A protein surface that mixes exposed hydrophobic side chains with charged groups and open stretches of backbone poses a chemical problem: a binder must cover the greasy parts without stranding polar atoms away from water. The surface studied here belonged to a bacterial YbaK/aminoacyl-tRNA synthetase-associated domain-containing protein, and the binder was a nanobody.

The target sequence was: MTRGEVEAWLKEKGIPFEVTEHEPVFTIEEMERLGLTKLGTVCKNLFLRDGKGTKHFLVVMREDRRADLKRLSAQLNASRLSFASAERLMKYLGLTQGAVTPLGILNDASHQVIVVLDKGLLGEKRLGIHPCENTATLWISCPDLLKVVELCGNPLIEENFD

The starting nanobody was: DVQLVESGGGLVQPGGSLRLSCAASGRDSSIDVMGWFRQAPGKEREFIGAIDLSDGSTYYALSEKGRFTISRDNSKNTLYLQMNSLRPEDTAVYYCAAMAHLDVAIDEAVEYWGQGTLVTVSS

All structures and binding outcomes were predicted, and none was measured. Numbering runs sequentially along each chain, not by an antibody scheme. Mutated residues always belong to the binder, and each variant was compared with its parent sequence, the best design so far, which only an improvement replaced.

The first variant combined V33T in CDR1 with A100N in CDR3. Val33 had grazed target Gln97, and Ala100 had rested against target Phe83. The pair seemed to hurt predicted binding. Thr33 gained a hydrogen bond to Gln97, but CDR3 contacts shifted, perhaps to accommodate the larger Asn100.

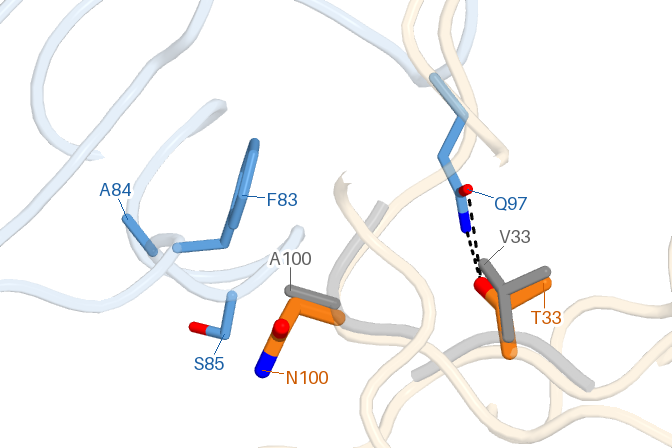
A100N and V33T near target Phe83 and Gln97, with old side chains gray, new ones orange and target residues blue. Each close-up shows one of several predicted models, with close polar atoms joined by dashes; only those that persist from model to model count as bonds in the text.

S29T, L102R, D103L and V104I came next. Ser29 had no steady partner, whereas Leu102 touched target Phe26 and Gln97, Asp103 target Val100, and Val104 target Ile28 and Met31. When modeled, the complex was greatly destabilized, and no reliable pose emerged. Charge at position 102 may have been one cause.

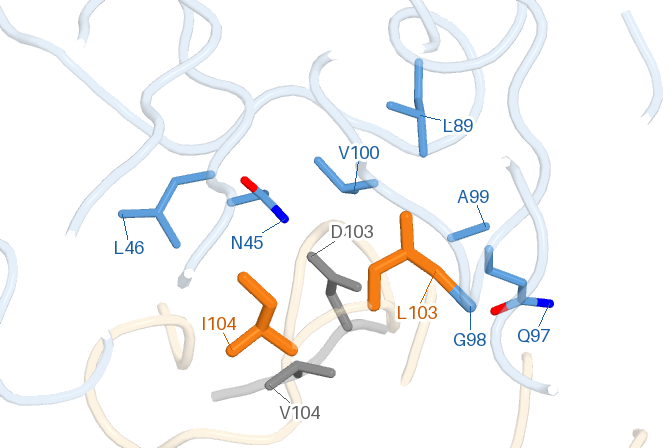
V104I and D103L near target Asn45, Gln97 and Val100.

Y59F, V104T, E108W and E111W altered residues that respectively touched target Phe26, touched Ile28, formed salt bridges with Lys44 and Arg66, and grazed Phe83. The model indicated severely impaired binding. It found no dependable arrangement, so contacts could not identify the cause.

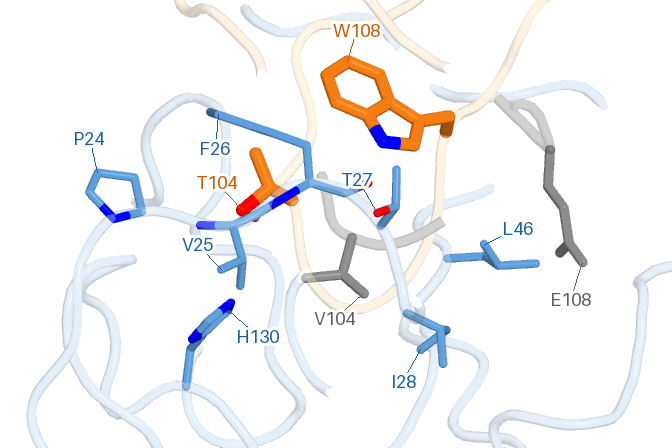
V104T and E108W laid onto the earlier pose, near target Phe26, Ile28 and Leu46.

In the S30D and I106V variant, Ser30 had brushed target Phe83 and Ser85, while Ile106 had held target Phe26 through packing and a backbone hydrogen bond. The model suggested higher affinity, and both mutations were carried forward. Asp30 paired with target Arg49 and Arg88 while Val106 loosened its contact, making charge complementarity the likelier explanation.

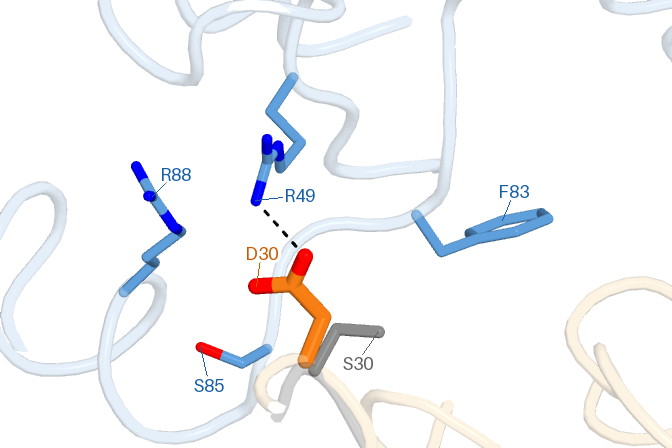
S30D near target Arg49 and Arg88.

A100N and E108M changed the alanine beside target Phe83 and the glutamate bridging target Lys44 and Arg66. The prediction was unfavorable. Met108 lay against target Leu46, Arg66 and Ala67 without salt bridges, although Asn100, shared with the first variant, could equally have been responsible.

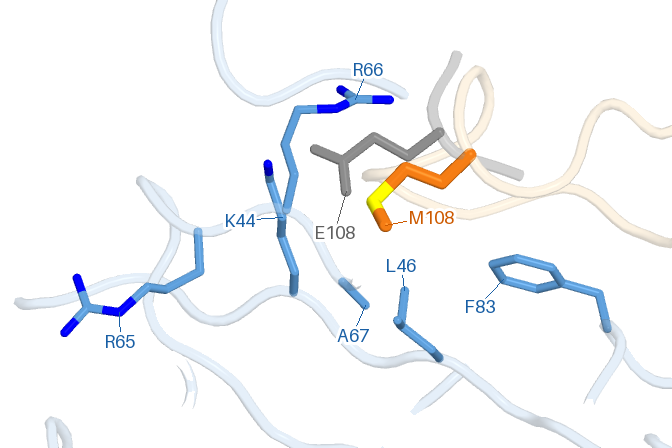
E108M near target Lys44, Leu46 and Arg66.

D30Q and E108D replaced two acids paired with basic target residues. Binding was expected to stay level with the parent sequence. Asp108 kept both salt bridges, and Gln30 hydrogen-bonded to target Ser85 and Arg88, apparently compensating for the lost charge.

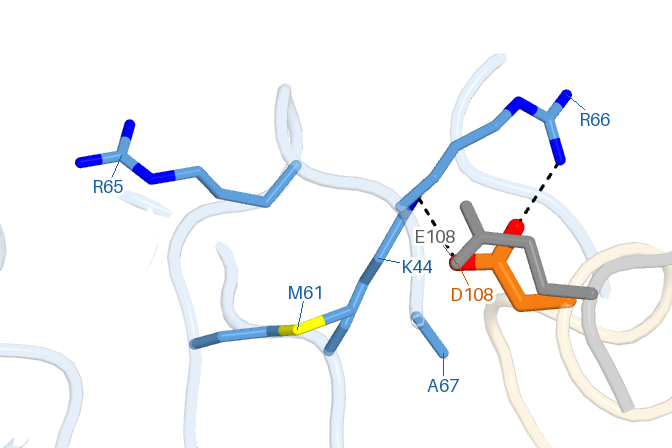
E108D near target Lys44 and Arg66.

A100G, H101T, V104L and E111T all lay in CDR3. Ala100 and Glu111 had contacted target Phe83, Val104 had met target Met31, and His101 had nestled among target Phe47, Phe83, Ala86 and Leu89. The set appeared to weaken predicted binding. Leu104 spread over target Phe26 to Ile28, but Thr101 lost both aromatic partners, a plausible cost of removing the ring.

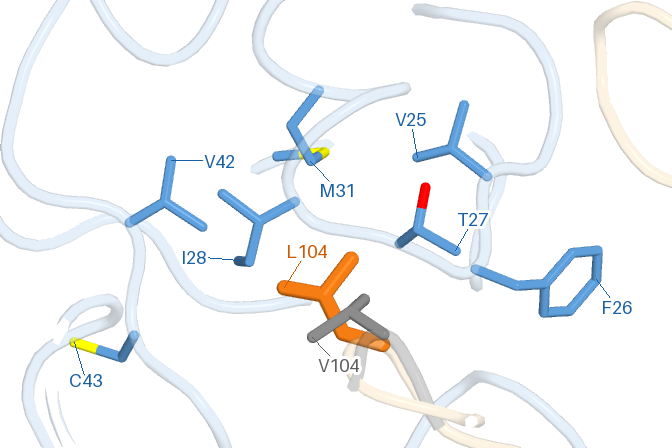
V104L near target Phe26, Ile28 and Met31.

A100V and L102E changed the residues lying against target Phe83 and Phe26, respectively. The modeled complex was strongly destabilized and had no credible pose. As with arginine earlier, a charge may have been ill suited to replace Leu102, though Val100 also added bulk to the binder.

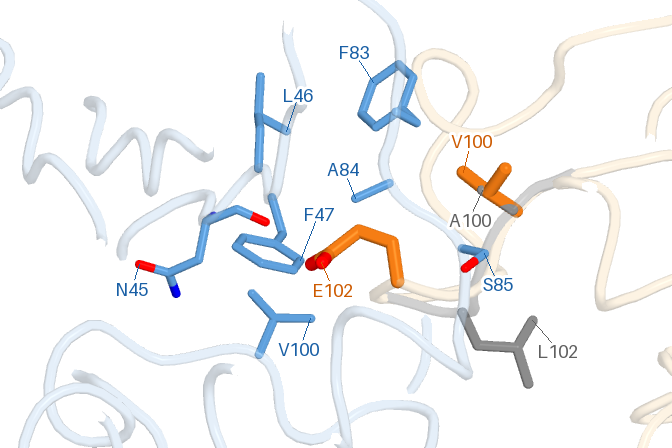
L102E and A100V laid onto the earlier pose, near target Phe47, Phe83 and Val100.

D32R, A100M, D103E and V106T followed. Asp32 and Ala100 had hydrogen-bonded to the backbone of target Ala86, Asp103 had touched target Val100, and Val106 had skimmed target Phe26. The computed result was much poorer binding. Arg32 paired with target Glu87, but both bonds to Ala86 vanished, suggesting that the longer side chains displaced this edge.

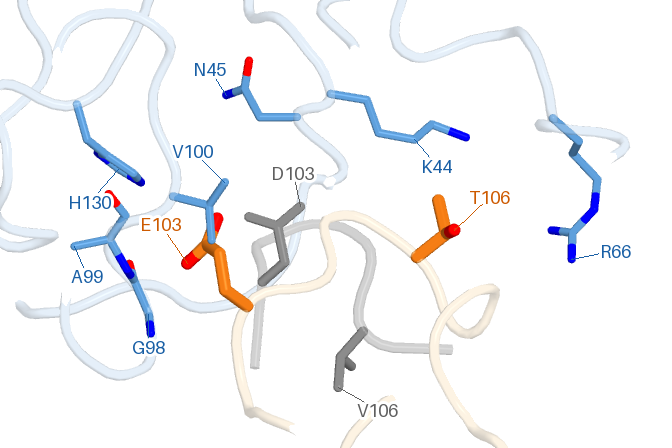
D103E and V106T near target Lys44, Arg66 and Val100.

D103T and V104L changed the aspartate on target Val100 and the valine on target Met31 and His130. Predicted affinity rose, and this variant became the parent sequence. Thr103 hydrogen-bonded to the backbone of target Asn45, while Leu104 covered target Val25 to Ile28 and Met31. Either the new bond or fuller hydrophobic coverage could have helped.

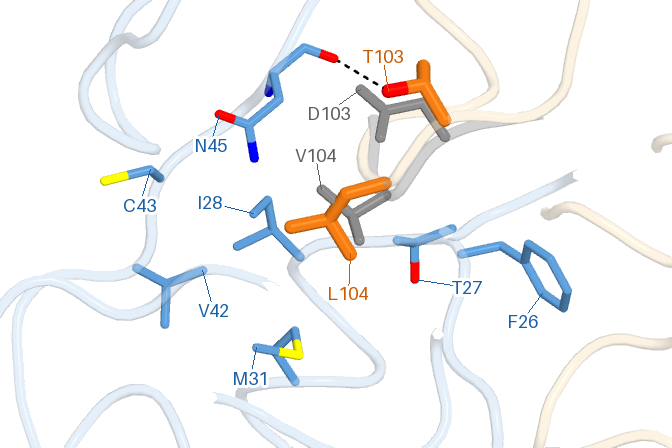
V104L and D103T near target Phe26, Ile28, Met31 and Asn45.

D30W and H101V replaced the partner of target Arg49 and the ring beside target Phe47 and Phe83. The combination was computed to be unfavorable. Trp30 lay against target Arg49 and Arg88, Val101 retained only Phe83, and binder Asp32 lost its backbone partners. An underfilled pocket around position 101 was again plausible.

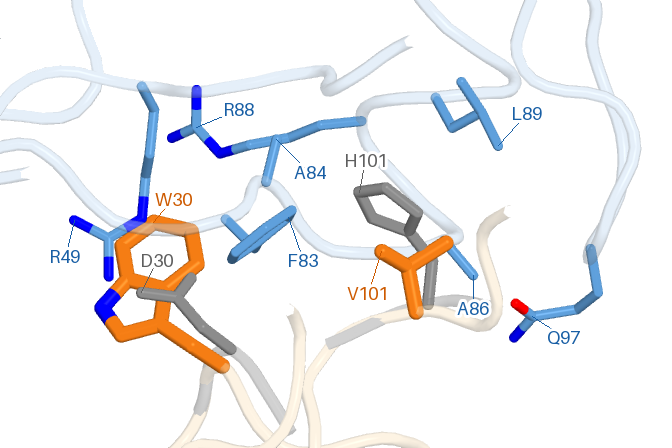
H101V and D30W near target Arg49, Phe83 and Arg88.

D55G and A100G removed a CDR2 side chain with no steady contact and the methyl group on target Phe83. Binding was expected to match the parent sequence. Gly100 kept its backbone bond to target Ala86, so the methyl appeared dispensable.

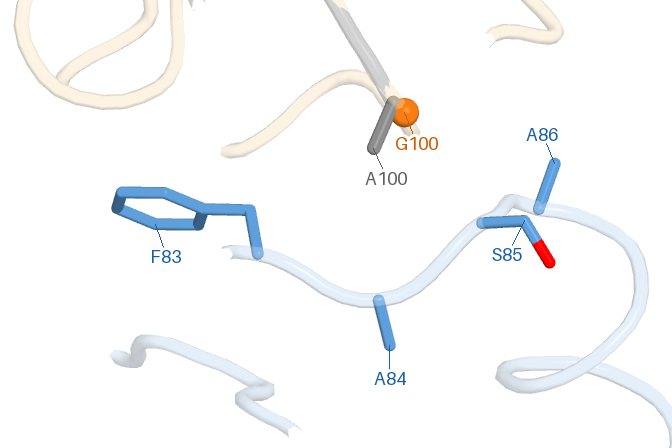
A100G near target Phe83 and Ala86.

D55G was also paired with S57T, at another CDR2 position without a lasting partner. These mutations seemed not to matter for predicted binding, probably because neither new residue engaged the target.

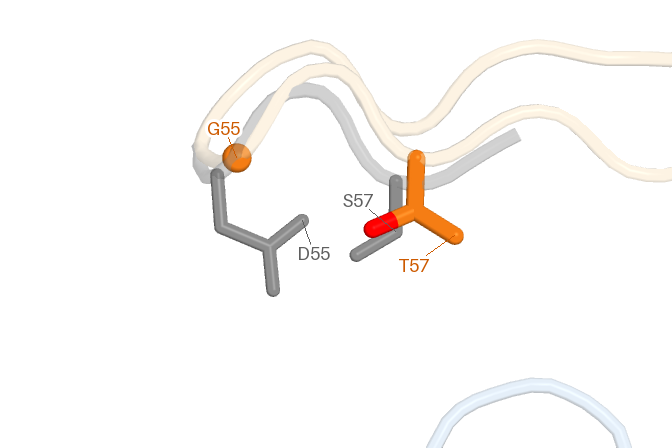
D55G and S57T, with no target residue close enough to draw.

H101L, L104M, A105W and E108M changed residues that touched target Phe47, Phe26, Lys44 and Arg66, respectively. In the model, the complex was greatly destabilized. Trp105 made broad contacts, but Leu101 lost the aromatic partners, Met104 left Phe26 and Met108 formed no salt bridges. The tryptophan may have pushed the loop out of place.

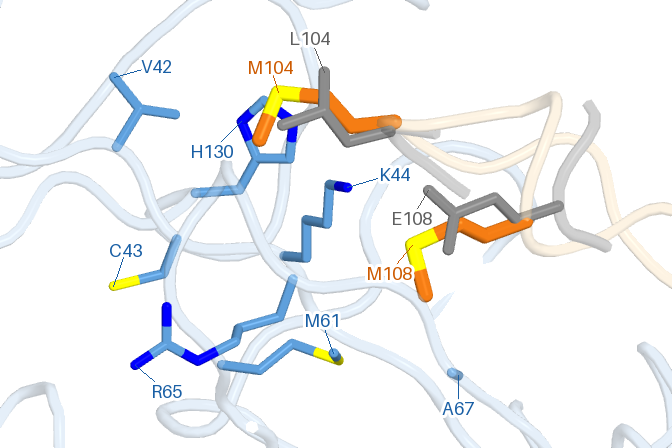
L104M and E108M near target Lys44, Ala67 and His130.

D30E, D32G, D52Y and A100G altered the respective partners of target Arg49, Ala86, Gln97 and Phe83. Modeling returned impaired binding. Glu30 bridged target Arg49 and Arg88, but Gly32 lost contact and Tyr52 traded a hydrogen bond for packing. Since Gly100 had been tolerated, positions 32 and 52 were the likelier causes.

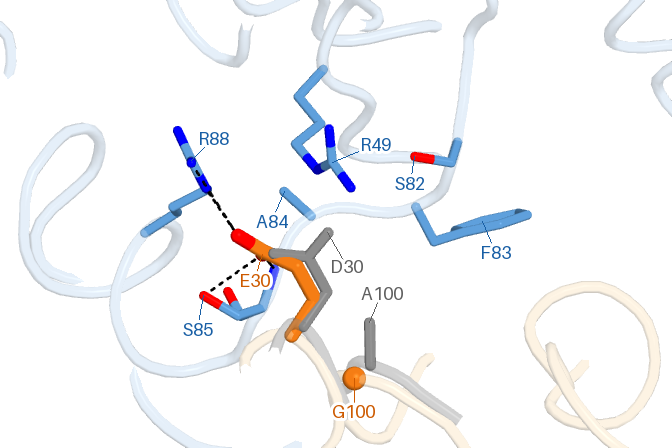
D30E and A100G near target Arg49, Ser85 and Arg88.

L104F and E108D changed the leucine on the target's Phe26 patch and the glutamate on target Lys44 and Arg66. The model left affinity where it was. Phe104 reached further, to target Val42 and Cys43, while Asp108 lost Arg66. The effects may have cancelled, or both been small.

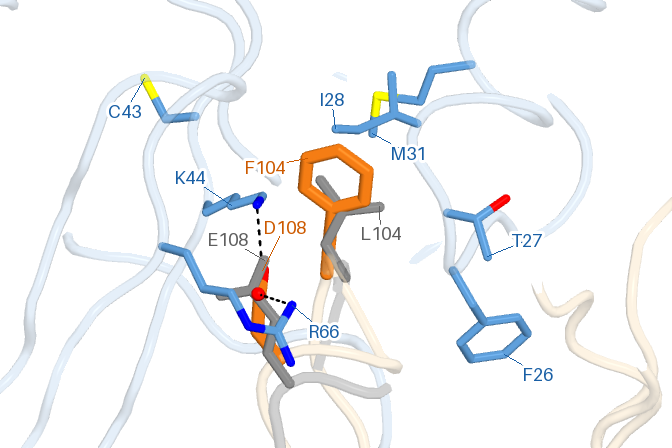
L104F and E108D near target Phe26, Lys44 and Arg66.

D52T and E108N replaced one acid bonded to target Gln97 and another paired with target Lys44 and Arg66. Essentially no effect was predicted. Thr52 still touched Gln97, and Asn108 hydrogen-bonded to the backbone of target Ala67, suggesting that a neutral polar group could substitute for the salt bridges.

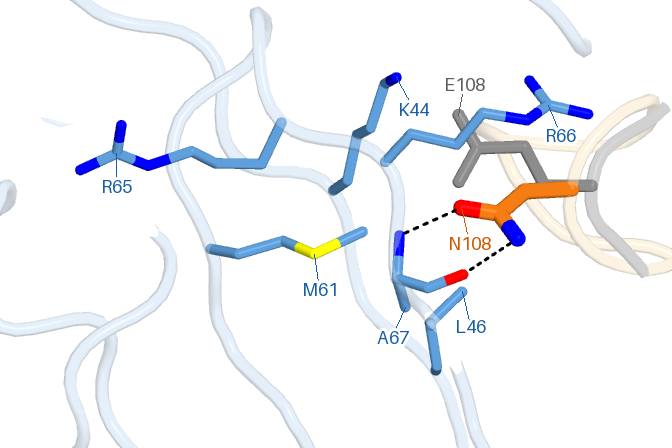
E108N near target Lys44, Arg66 and Ala67.

D32N, S57T, H101Y and E111T were combined. Asp32 had bonded to the backbone of target Ala86 and Glu87, His101 had occupied the aromatic pocket, and Ser57 and Glu111 had made little or no contact. Binding was expected to increase, and the mutations were kept. Tyr101 hydrogen-bonded to the backbone of target Phe47 and contacted target Phe47, Phe83, Ala84, Leu89 and Val100. This fit probably outweighed the bonds lost at binder positions 32 and 100, although no variant isolated it.

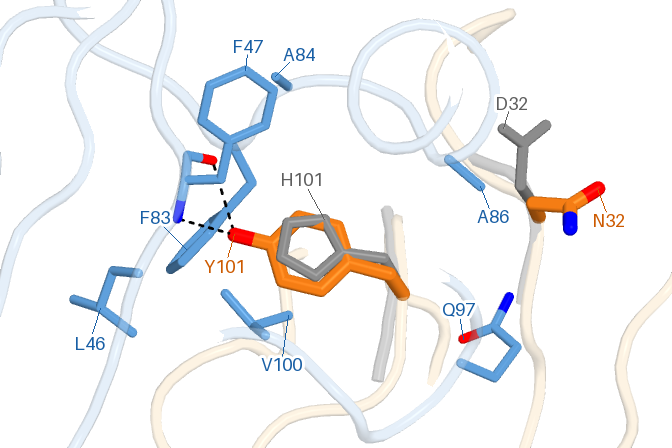
H101Y and D32N near target Phe47, Phe83, Ala86 and Val100.

That variant was the best overall, with a confidently modeled interface and far better predicted binding than the start. It carried S30D, D32N, S57T, H101Y, D103T, V104L, I106V and E111T.

Its sequence was: DVQLVESGGGLVQPGGSLRLSCAASGRDSDINVMGWFRQAPGKEREFIGAIDLSDGTTYYALSEKGRFTISRDNSKNTLYLQMNSLRPEDTAVYYCAAMAYLTLAVDEAVTYWGQGTLVTVSS

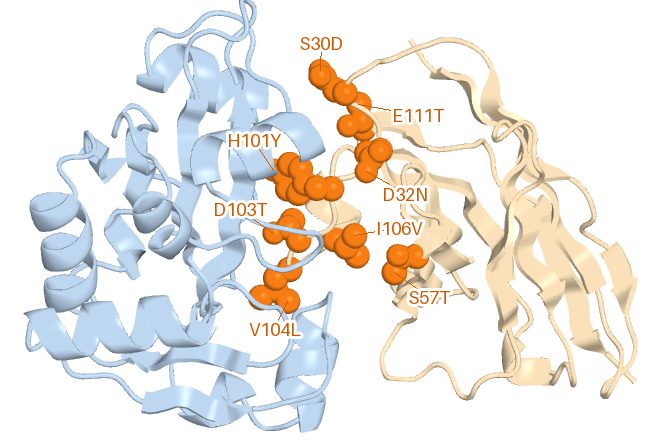
The final complex, with the target pale blue, the binder pale orange and side chains that differ from the start as orange spheres.

The predictions favored an interface carried by CDR3, though every variant combined mutations, so individual preferences remain inferences. Binder position 101 suited a ring with a polar group, such as tyrosine, beside target Phe47 and Phe83. Leu102 and a leucine or phenylalanine at 104 covered the patch around target Phe26, supported by binder Phe47 and Tyr59, while Thr103 satisfied nearby target backbone. At the basic rim, binder positions 30 and 108 accepted acids or neutral amides, and position 32 suited aspartate or asparagine. The CDR2 substitutions at 55 and 57 mattered little.

The predictions disfavored variants with charge at 102, a non-aromatic residue at 101, anything larger than alanine at 100, arginine or glycine at 32, or large hydrophobic residues at 30, 105 and 108. On this evidence, the target calls for closely fitted rings and aliphatic side chains at the center, with polar partners for its backbone and basic rim.